# Mutations in a nanobody designed against a Pseudomonas cation transporter

Target, a cation transporter from Pseudomonas: MNIQDLTKHVKDQAVRELDLISMEGGSYVLHAKLDGKSVPVEDSSGKTLHVASVEEARKVLSSVSDVKLFMTQAVAHDEMVGLDDVRAQSSRHEIPLRSSL

Starting nanobody (the binder), numbered sequentially along the chain: QVKLQESGGGLVQPGESLTLSCAVSVRIDDSDMLGWYRQAPGKQREMVASIDYHGGSYYLDSVKGRFTVSRDNTKNTVKLQMNSLKPEDTAIYYCNALLFSEDAVYLYWGQGTQVTVSS

Computed backbone of the complex, before any changes:
């Protein structure tokens, strides 16, 4: 969904949670929880939106309110330690939608 | 269990091309992302390219115009076409998958395939 669709879904209370997912290498992607699914937020060209920082994500979300924002880290599990043993586990914690600084 | 298997690495000369392929053992849905990372000796692993389910692609600046990522959702494969290879592209290339659920993000890595570009 694009930002316009996201804004509508938030106003309709169909989307209540956003995840800012950290990528290895220092970038982030943004997902919305819709109908029990994690749906990517897209840029104007229809590609998954990539942002370089939390503050860039907040700027992109400047028209969006009344939604919870979560930081979600996907931890890489190196295949060199075992092929079938352990999934990488993510951590998820709420962060403010707006910067207080 | 999710398994990623890379193939297509090798030794080439500068200016040559390689195609990397990665097979994913599970069905990939429309929220999942696939990508290629690389790690050169003594460096941190860096994202080379990523592709979403709809074919939206992102590239490291130094490979734009030379590398192309693509995916075949019916075969659950992702490919990296690497053209105009340079010695600085020498690295182990890893396929990865980010599988998104309602409550978690699952990250899986392949074993890696060596790409060596030498004079």
């Amino acid at each position: 969904m694009n930002i316009q669709d996201l804004t509508k879904h938030v106003k309709d209370q169909a989307v209540r949670e956003l995840d800012l997912i950290s990528m290895e290498g220092g970038s982030y992607v943004l997902h919305a929880k819709l109908d029990g699914k994690s749906v990517p937020v897209e840029d104007s060209s229809g590609k998954t939106l990539h942002v370089a920082s939390v503050e860039e994500a907040r700027k992109v979300l400047s028209s969006v309110s009344d939604v919870k924002l979560f930081m979600t880290q996907a931890v890489a599990h190196d295949e060199m330690v075992g092929l079938d043993d352990v999934r990488a586990q993510s951590s998820r914690h709420e962060i403010p939608l707006r910067s207080s600084l | 269990q999710v398994k990623l298997q890379e193939s297509g690495g090798g030794l080439v000369q500068p200016g040559e091309s390689l195609t990397l392929s990665c097979a994913v053992s599970v069905r990939i849905d429309d929220s999942d992302m696939l990508g290629w990372y690389r790690q050169a000796p003594g460096k941190q692993r860096e994202m080379v390219a990523s592709i979403d389910y709809h074919g939206g692609s992102y590239y490291l600046d130094s490979v734009k115009g030379r590398f192309t990522v693509s995916r075949d959702n019916t075969k659950n494969t992702v490919k990296l076409q690497m053209n105009s290879l340079k010695p600085e592209d020498t690295a182990i290339y890893y396929c990865n998958a980010l599988l998104f659920s309602e409550d978690a993000v699952y990250l899986y890595w392949g074993q890696g395939t060596q790409v060596t570009v030498s004079s």

All structures and effects described here were computed rather than measured, and may not reflect real binding.

## p.Val105Asp

Binder Val105, in CDR3, packed against target Thr72 and Ala74. Following its replacement by aspartate, the predicted complex was far less stable than that of the starting design. No reliable pose emerged, probably because a charged group was poorly suited to a spot where a nonpolar side chain had packed.

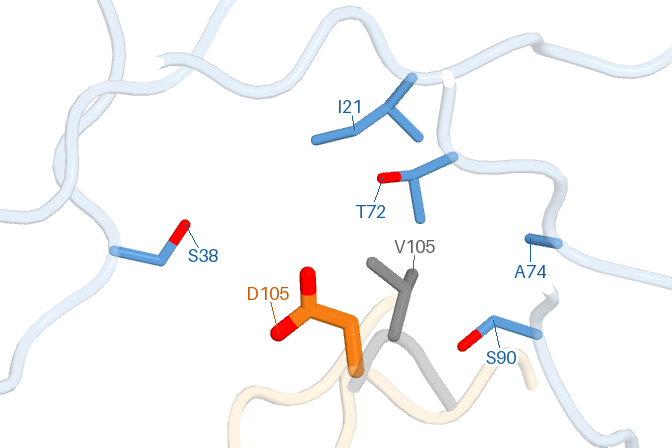
p.Val105Asp laid onto the earlier pose near target Thr72 and Ala74, with the old side chain gray, the new one orange and target residues blue. These views use one predicted model apiece and draw its polar contacts as dashes; a bond that most other predictions lack is treated as absent in the text.

## p.Ser50Gly

Ser50, in the binder's CDR2, only grazed target His50. The predicted outcome for glycine, compared with the best design so far, was a loss. The binding pose became uncertain. So faint a contact hardly explains this, although glycine may have loosened the local backbone.

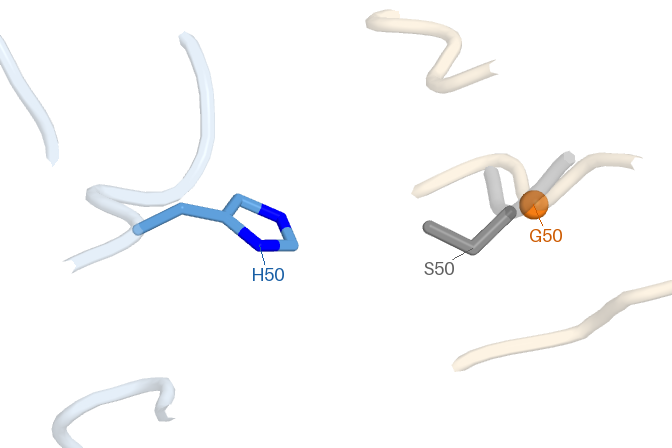
p.Ser50Gly beside target His50.

## p.Ser31Leu

Binder Ser31, in CDR1, lightly touched target His31, Ser38 and Pro40. The leucine variant was expected to bind much less tightly than the best design so far. It had no dependable pose, suggesting too little room for a large side chain against these target strands.

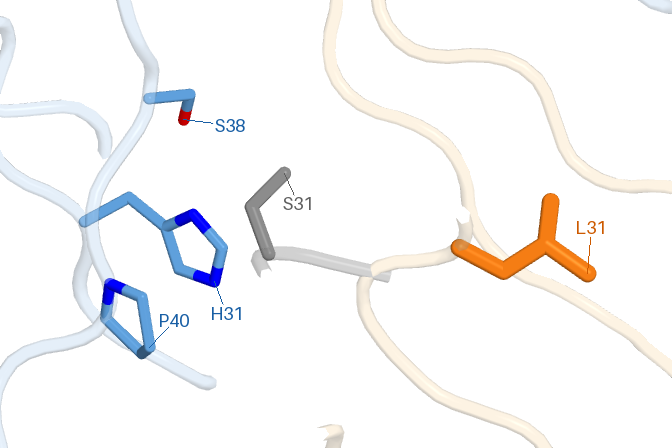
p.Ser31Leu laid onto the earlier pose, with target His31, Ser38 and Pro40.

## p.Phe100Thr

Phe100, in the binder's CDR3, rested on target Ile21 and His31. With threonine there, the modelled complex was less stable and its geometry uncertain. A small polar side chain probably could not cover the strand surface that the aromatic ring had covered.

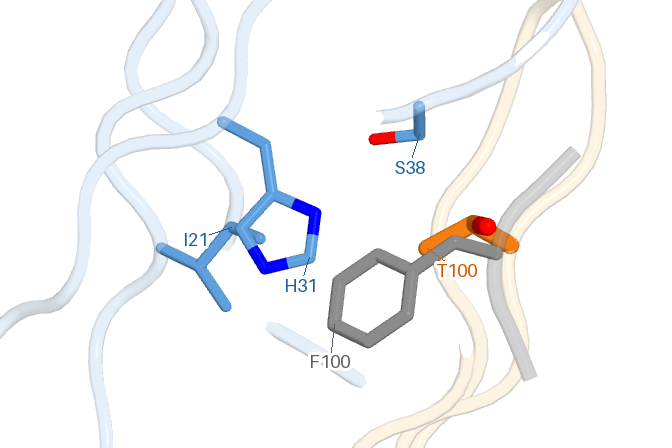
p.Phe100Thr with target Ile21, His31 and Ser38.

## p.Val105Leu

Leucine replaced binder Val105, which lay against target Thr72 and Ala74. Relative to the best design so far, the computed result was a large loss, with no well-defined pose. Since leucine is also nonpolar, the site appeared to depend on valine's compact, beta-branched shape as well as its chemistry.

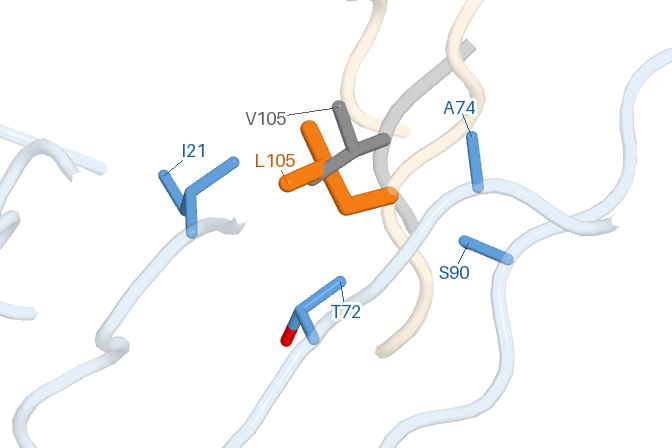
p.Val105Leu with target Ile21, Thr72 and Ala74.

## p.Tyr106Ser

Binder Tyr106, in CDR3, made only marginal contact with target Ala88. The serine variant was predicted to bind about as tightly as the best design so far and was not kept. Ser106 brushed target Val75, and binder Val105 stopped packing against target Thr72. The ring had apparently contributed little.

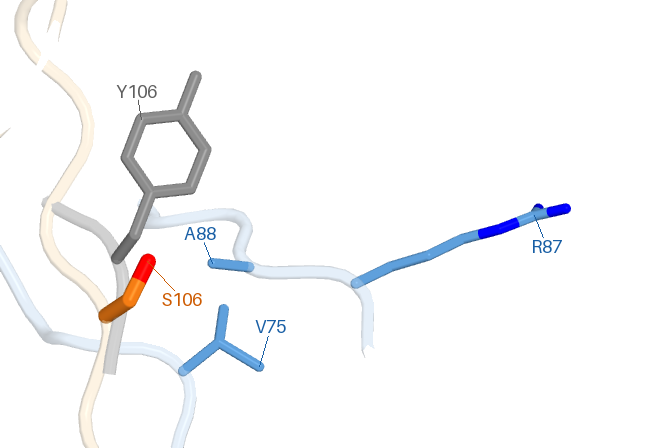
p.Tyr106Ser with target Val75, Arg87 and Ala88.

## p.Ala104Pro

Ala104, in the binder's CDR3, just reached target Ser90. After the change to proline, the predicted complex was far less stable, and the binder could not be placed reliably. Proline restricts the backbone and removes its amide hydrogen, so it may have distorted the loop next to Val105.

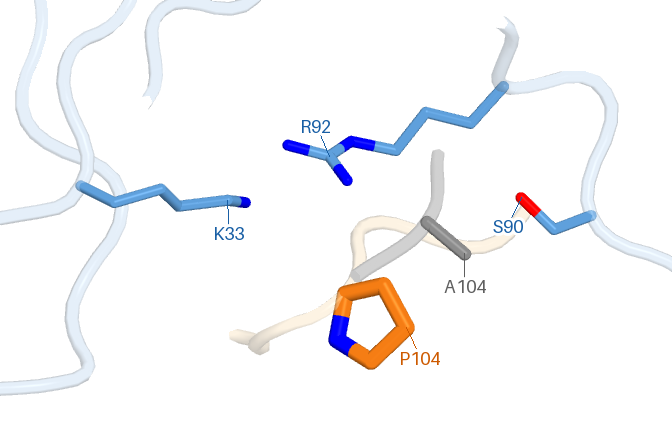
p.Ala104Pro with target Lys33, Ser90 and Arg92.

## p.Phe100Gly

This mutation removed the side chain of binder Phe100, which packed against target Ile21 and His31. The predicted outcome was a large loss against the best design so far, with no trustworthy pose. Glycine fared worse than threonine, consistent with a need for nonpolar bulk here, though added flexibility may also have mattered.

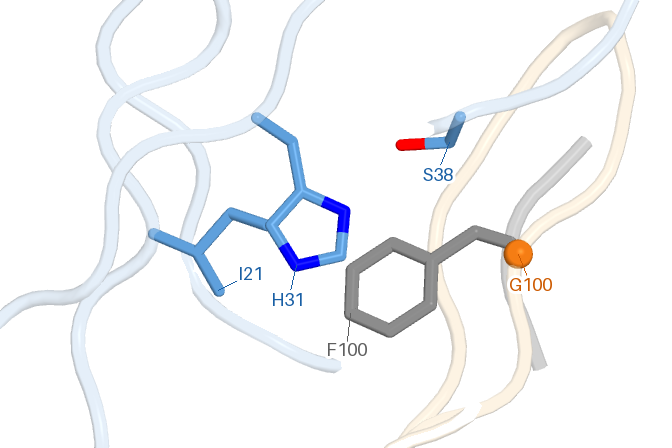
p.Phe100Gly with target Ile21, His31 and Ser38.

## p.Gly56His

Binder Gly56, in CDR2, was in slight contact with target Lys47. The histidine variant was expected to bind far less tightly than the best design so far. Its pose was unresolved. The ring may have crowded the target loop, or CDR2 may have needed a backbone conformation that glycine adopts most easily.

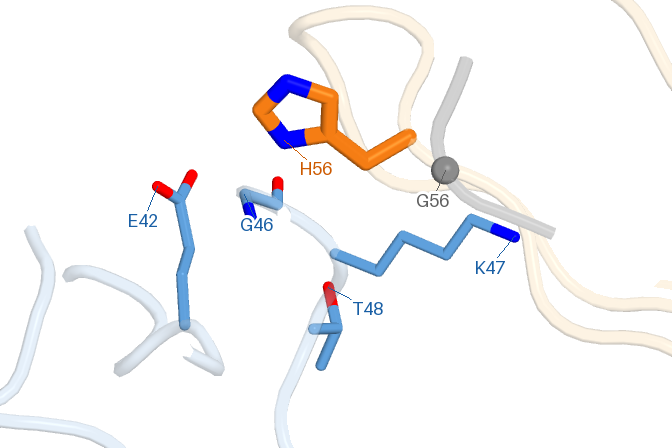
p.Gly56His with target Glu42, Lys47 and Thr48.

## p.Ser31Ile

Isoleucine replaced binder Ser31, which skimmed target His31, Ser38 and Pro40. Following this mutation, the modelled complex was much less stable and had no settled pose. Two differently branched hydrophobic residues had now given the same result, pointing to a need for something small or polar.

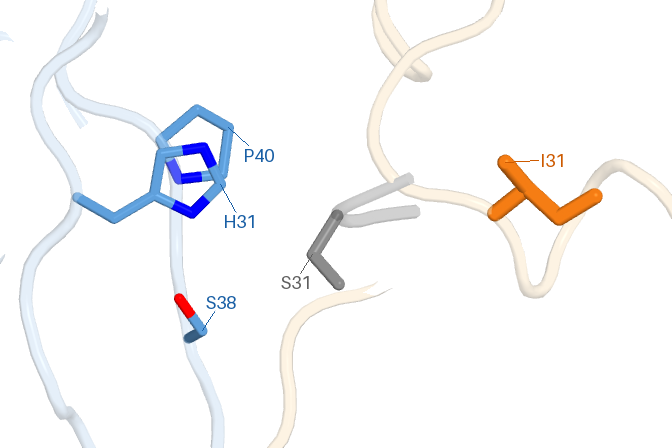
p.Ser31Ile laid onto the earlier pose, with target His31, Ser38 and Pro40.

## p.Asp103Glu

Asp103, in the binder's CDR3, weakly contacted target Lys33 and Arg92. For glutamate, the computed outcome was no real change from the best design so far, which was retained. Glu103 made no persistent target contact, while binder Tyr106 gained packing against target Val75. The acidic side chain seemed peripheral at either length.

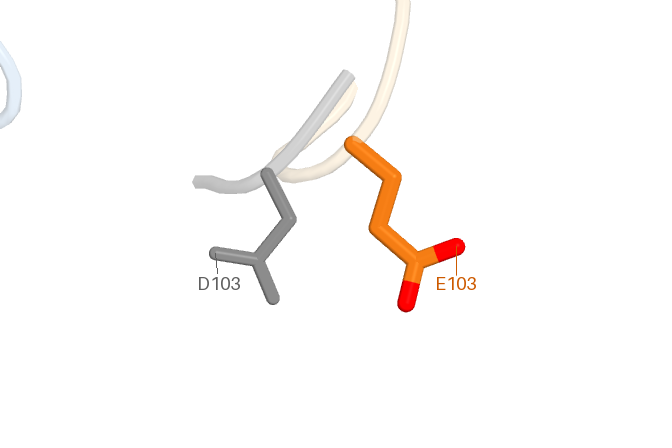
p.Asp103Glu, with no target residue close enough to be drawn.

## p.Ser101Tyr

Binder Ser101, in CDR3, took part in a backbone hydrogen bond with target Lys33. The tyrosine variant was predicted to bind less tightly than the best design so far. No clear pose was found; the bulky ring may have pushed the loop out of hydrogen-bonding position.

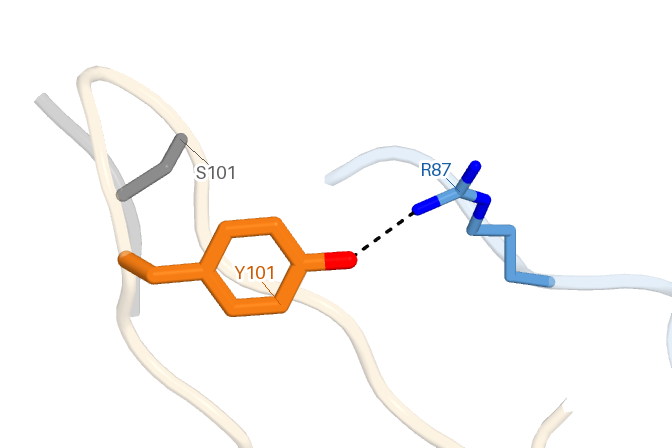
p.Ser101Tyr near target Arg87.

## p.Tyr58His

Tyr58, in the binder's CDR2, packed against target His50. Following the change to histidine, the predicted complex was more stable, and this became the best design so far. His58 packed against the same residue, so the contacts did not explain the gain.

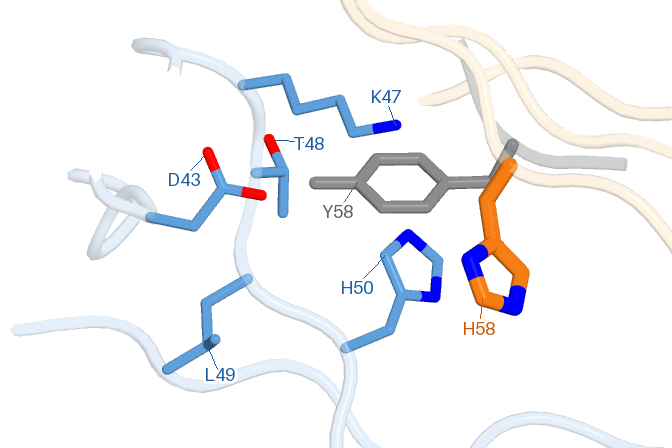
p.Tyr58His with target Lys47, Thr48 and His50.

## p.Leu107Ala

In the His58 design, binder Leu107 in CDR3 only brushed target Ala74, Ala76 and His77. The predicted outcome for alanine, relative to that design, was a gain, and the mutation was carried forward. Ala107 formed backbone-to-backbone hydrogen bonds with target Val75 and His77. Elsewhere, binder Arg45 gained packing against target Glu24, and binder Met33 lost its packing against target Val29. The smaller side chain probably let the two backbones come close enough to pair.

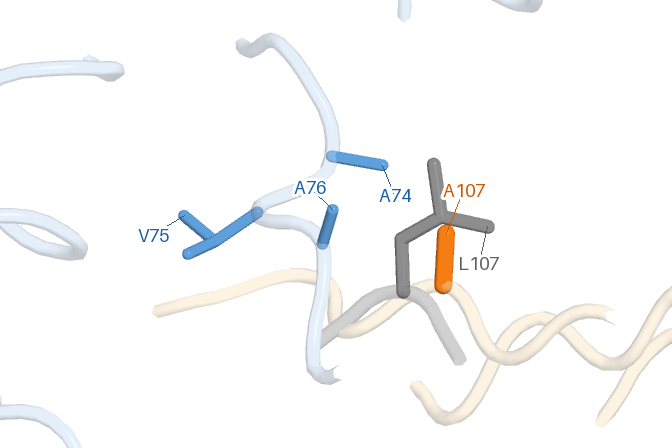
p.Leu107Ala with target Ala74, Val75 and Ala76.

## p.His58Tyr

This mutation returned binder His58, packed against target His50, to tyrosine while keeping Ala107. The variant was expected to bind about as tightly as the best design so far, so His58 stayed. Tyr58 made the same contact. Either ring seemed adequate, and the earlier advantage of histidine was not reproduced in this background.

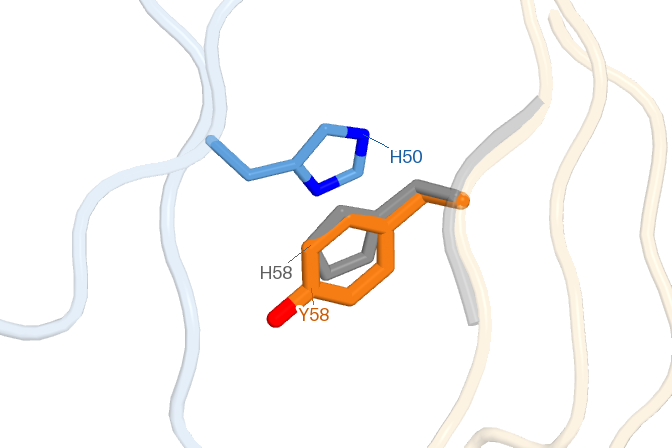
p.His58Tyr beside target His50.

## p.Tyr108Trp

Binder Tyr108, in CDR3, lay against target His77. With tryptophan there, the modelled complex was about equally stable, and the mutation was not adopted. Trp108 also packed against target His77, suggesting that tyrosine already supplied enough aromatic surface.

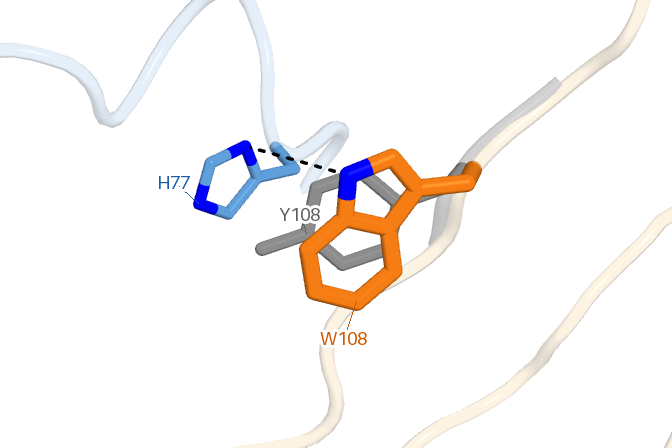
p.Tyr108Trp beside target His77.

## p.His54Lys

His54, in the binder's CDR2, had only a glancing contact with target Glu42. The computed outcome for lysine was a gain over the best design so far, and it joined His58 and Ala107. Lys54 formed a salt bridge with target Glu42. Its longer, positively charged side chain probably suited the carboxylate better than a mostly neutral histidine.

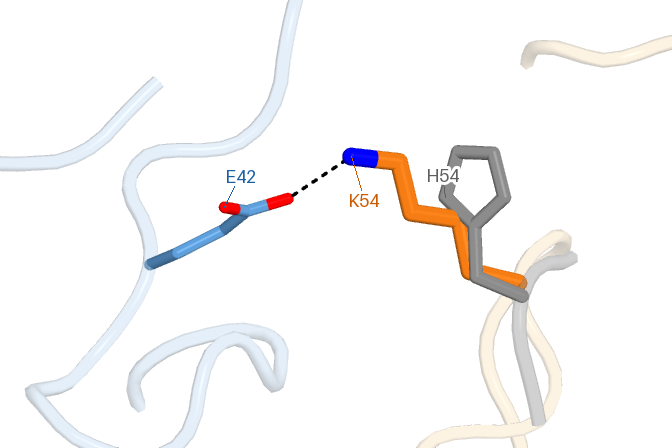
p.His54Lys beside target Glu42.

## p.Met33Leu

Binder Met33, in CDR1, now packed against target Thr48 and His50. The leucine variant was predicted to bind about as tightly as the best design so far and was not retained. Leu33 only grazed target Met23 and Val29, while binder Ala104 gained packing against target Ala88, which may have offset the lost contacts.

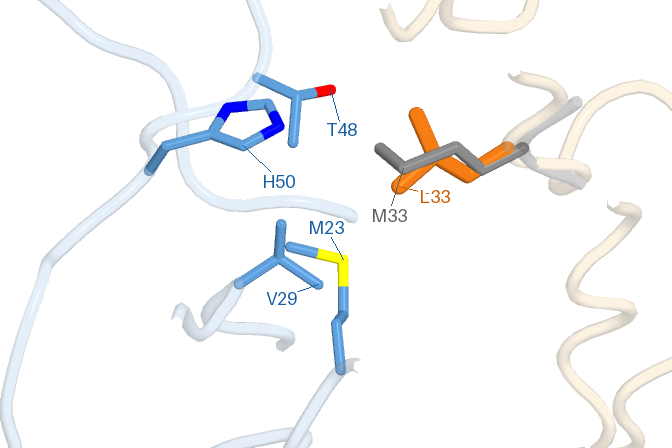
p.Met33Leu with target Met23, Val29, Thr48 and His50.

## p.Val105Pro

In the best design so far, binder Val105 packed against target Ile21 and Ala74 and shared a backbone hydrogen bond with target Val75. Following the change to proline, the predicted complex was less stable, so valine stayed. Pro105 kept that bond and the Ala74 contact but packed against target Thr72 instead of Ile21. Binder Tyr37 also gained a hydrogen bond to the backbone of target Glu24. As with aspartate and leucine, a poorer fit than valine's was the likely cause.

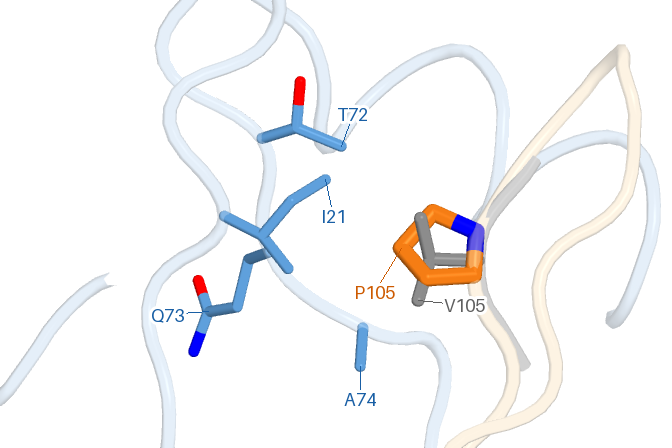
p.Val105Pro with target Ile21, Thr72 and Ala74.

## The best design overall

Sequence carrying p.His54Lys/p.Tyr58His/p.Leu107Ala: QVKLQESGGGLVQPGESLTLSCAVSVRIDDSDMLGWYRQAPGKQREMVASIDYKGGSHYLDSVKGRFTVSRDNTKNTVKLQMNSLKPEDTAIYYCNALLFSEDAVYAYWGQGTQVTVSS

This design was predicted to bind far better than the starting nanobody, although its modelled interface was only moderately certain.

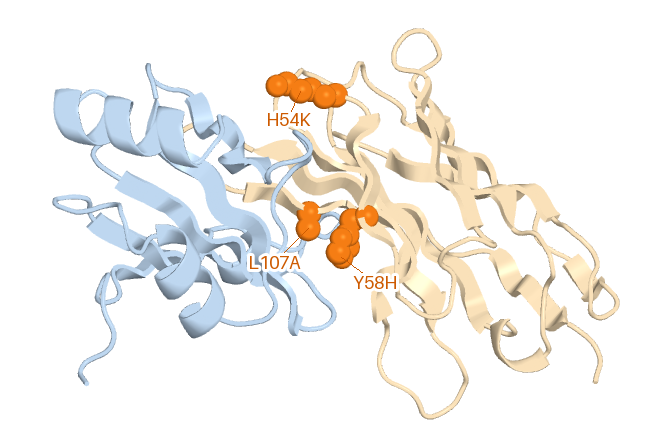
The final complex, with the target pale blue, the binder pale orange and the side chains of p.His54Lys/p.Tyr58His/p.Leu107Ala as orange spheres.

## What the predictions favored

In CDR3, the predictions favored a large nonpolar ring at binder position 100, covering target Ile21 and His31, and valine at 105, against target Ile21 and Ala74. A small residue at 107 appeared to allow backbone pairing with target Val75 and His77, and either tyrosine or tryptophan served at 108.

In CDR2, they favored a long cationic side chain at binder position 54, facing target Glu42, and histidine or tyrosine at 58, against target His50. Other contacts were present but never tested by mutation: binder Asp52 hydrogen-bonded to target Thr48, binder Leu98 packed against target Met23, and the framework residues Tyr37, Arg45 and Trp109 surrounded target Glu24, with Arg45 forming a salt bridge.

The predictions disfavored bulky residues at binder positions 31, 56 and 101, small ones at 100, glycine at 50, proline at 104, and aspartate, leucine or proline at 105. Positions 33, 103 and 106 each tolerated the one substitution tried. Light contact with the target was therefore no guarantee that a position could be changed freely.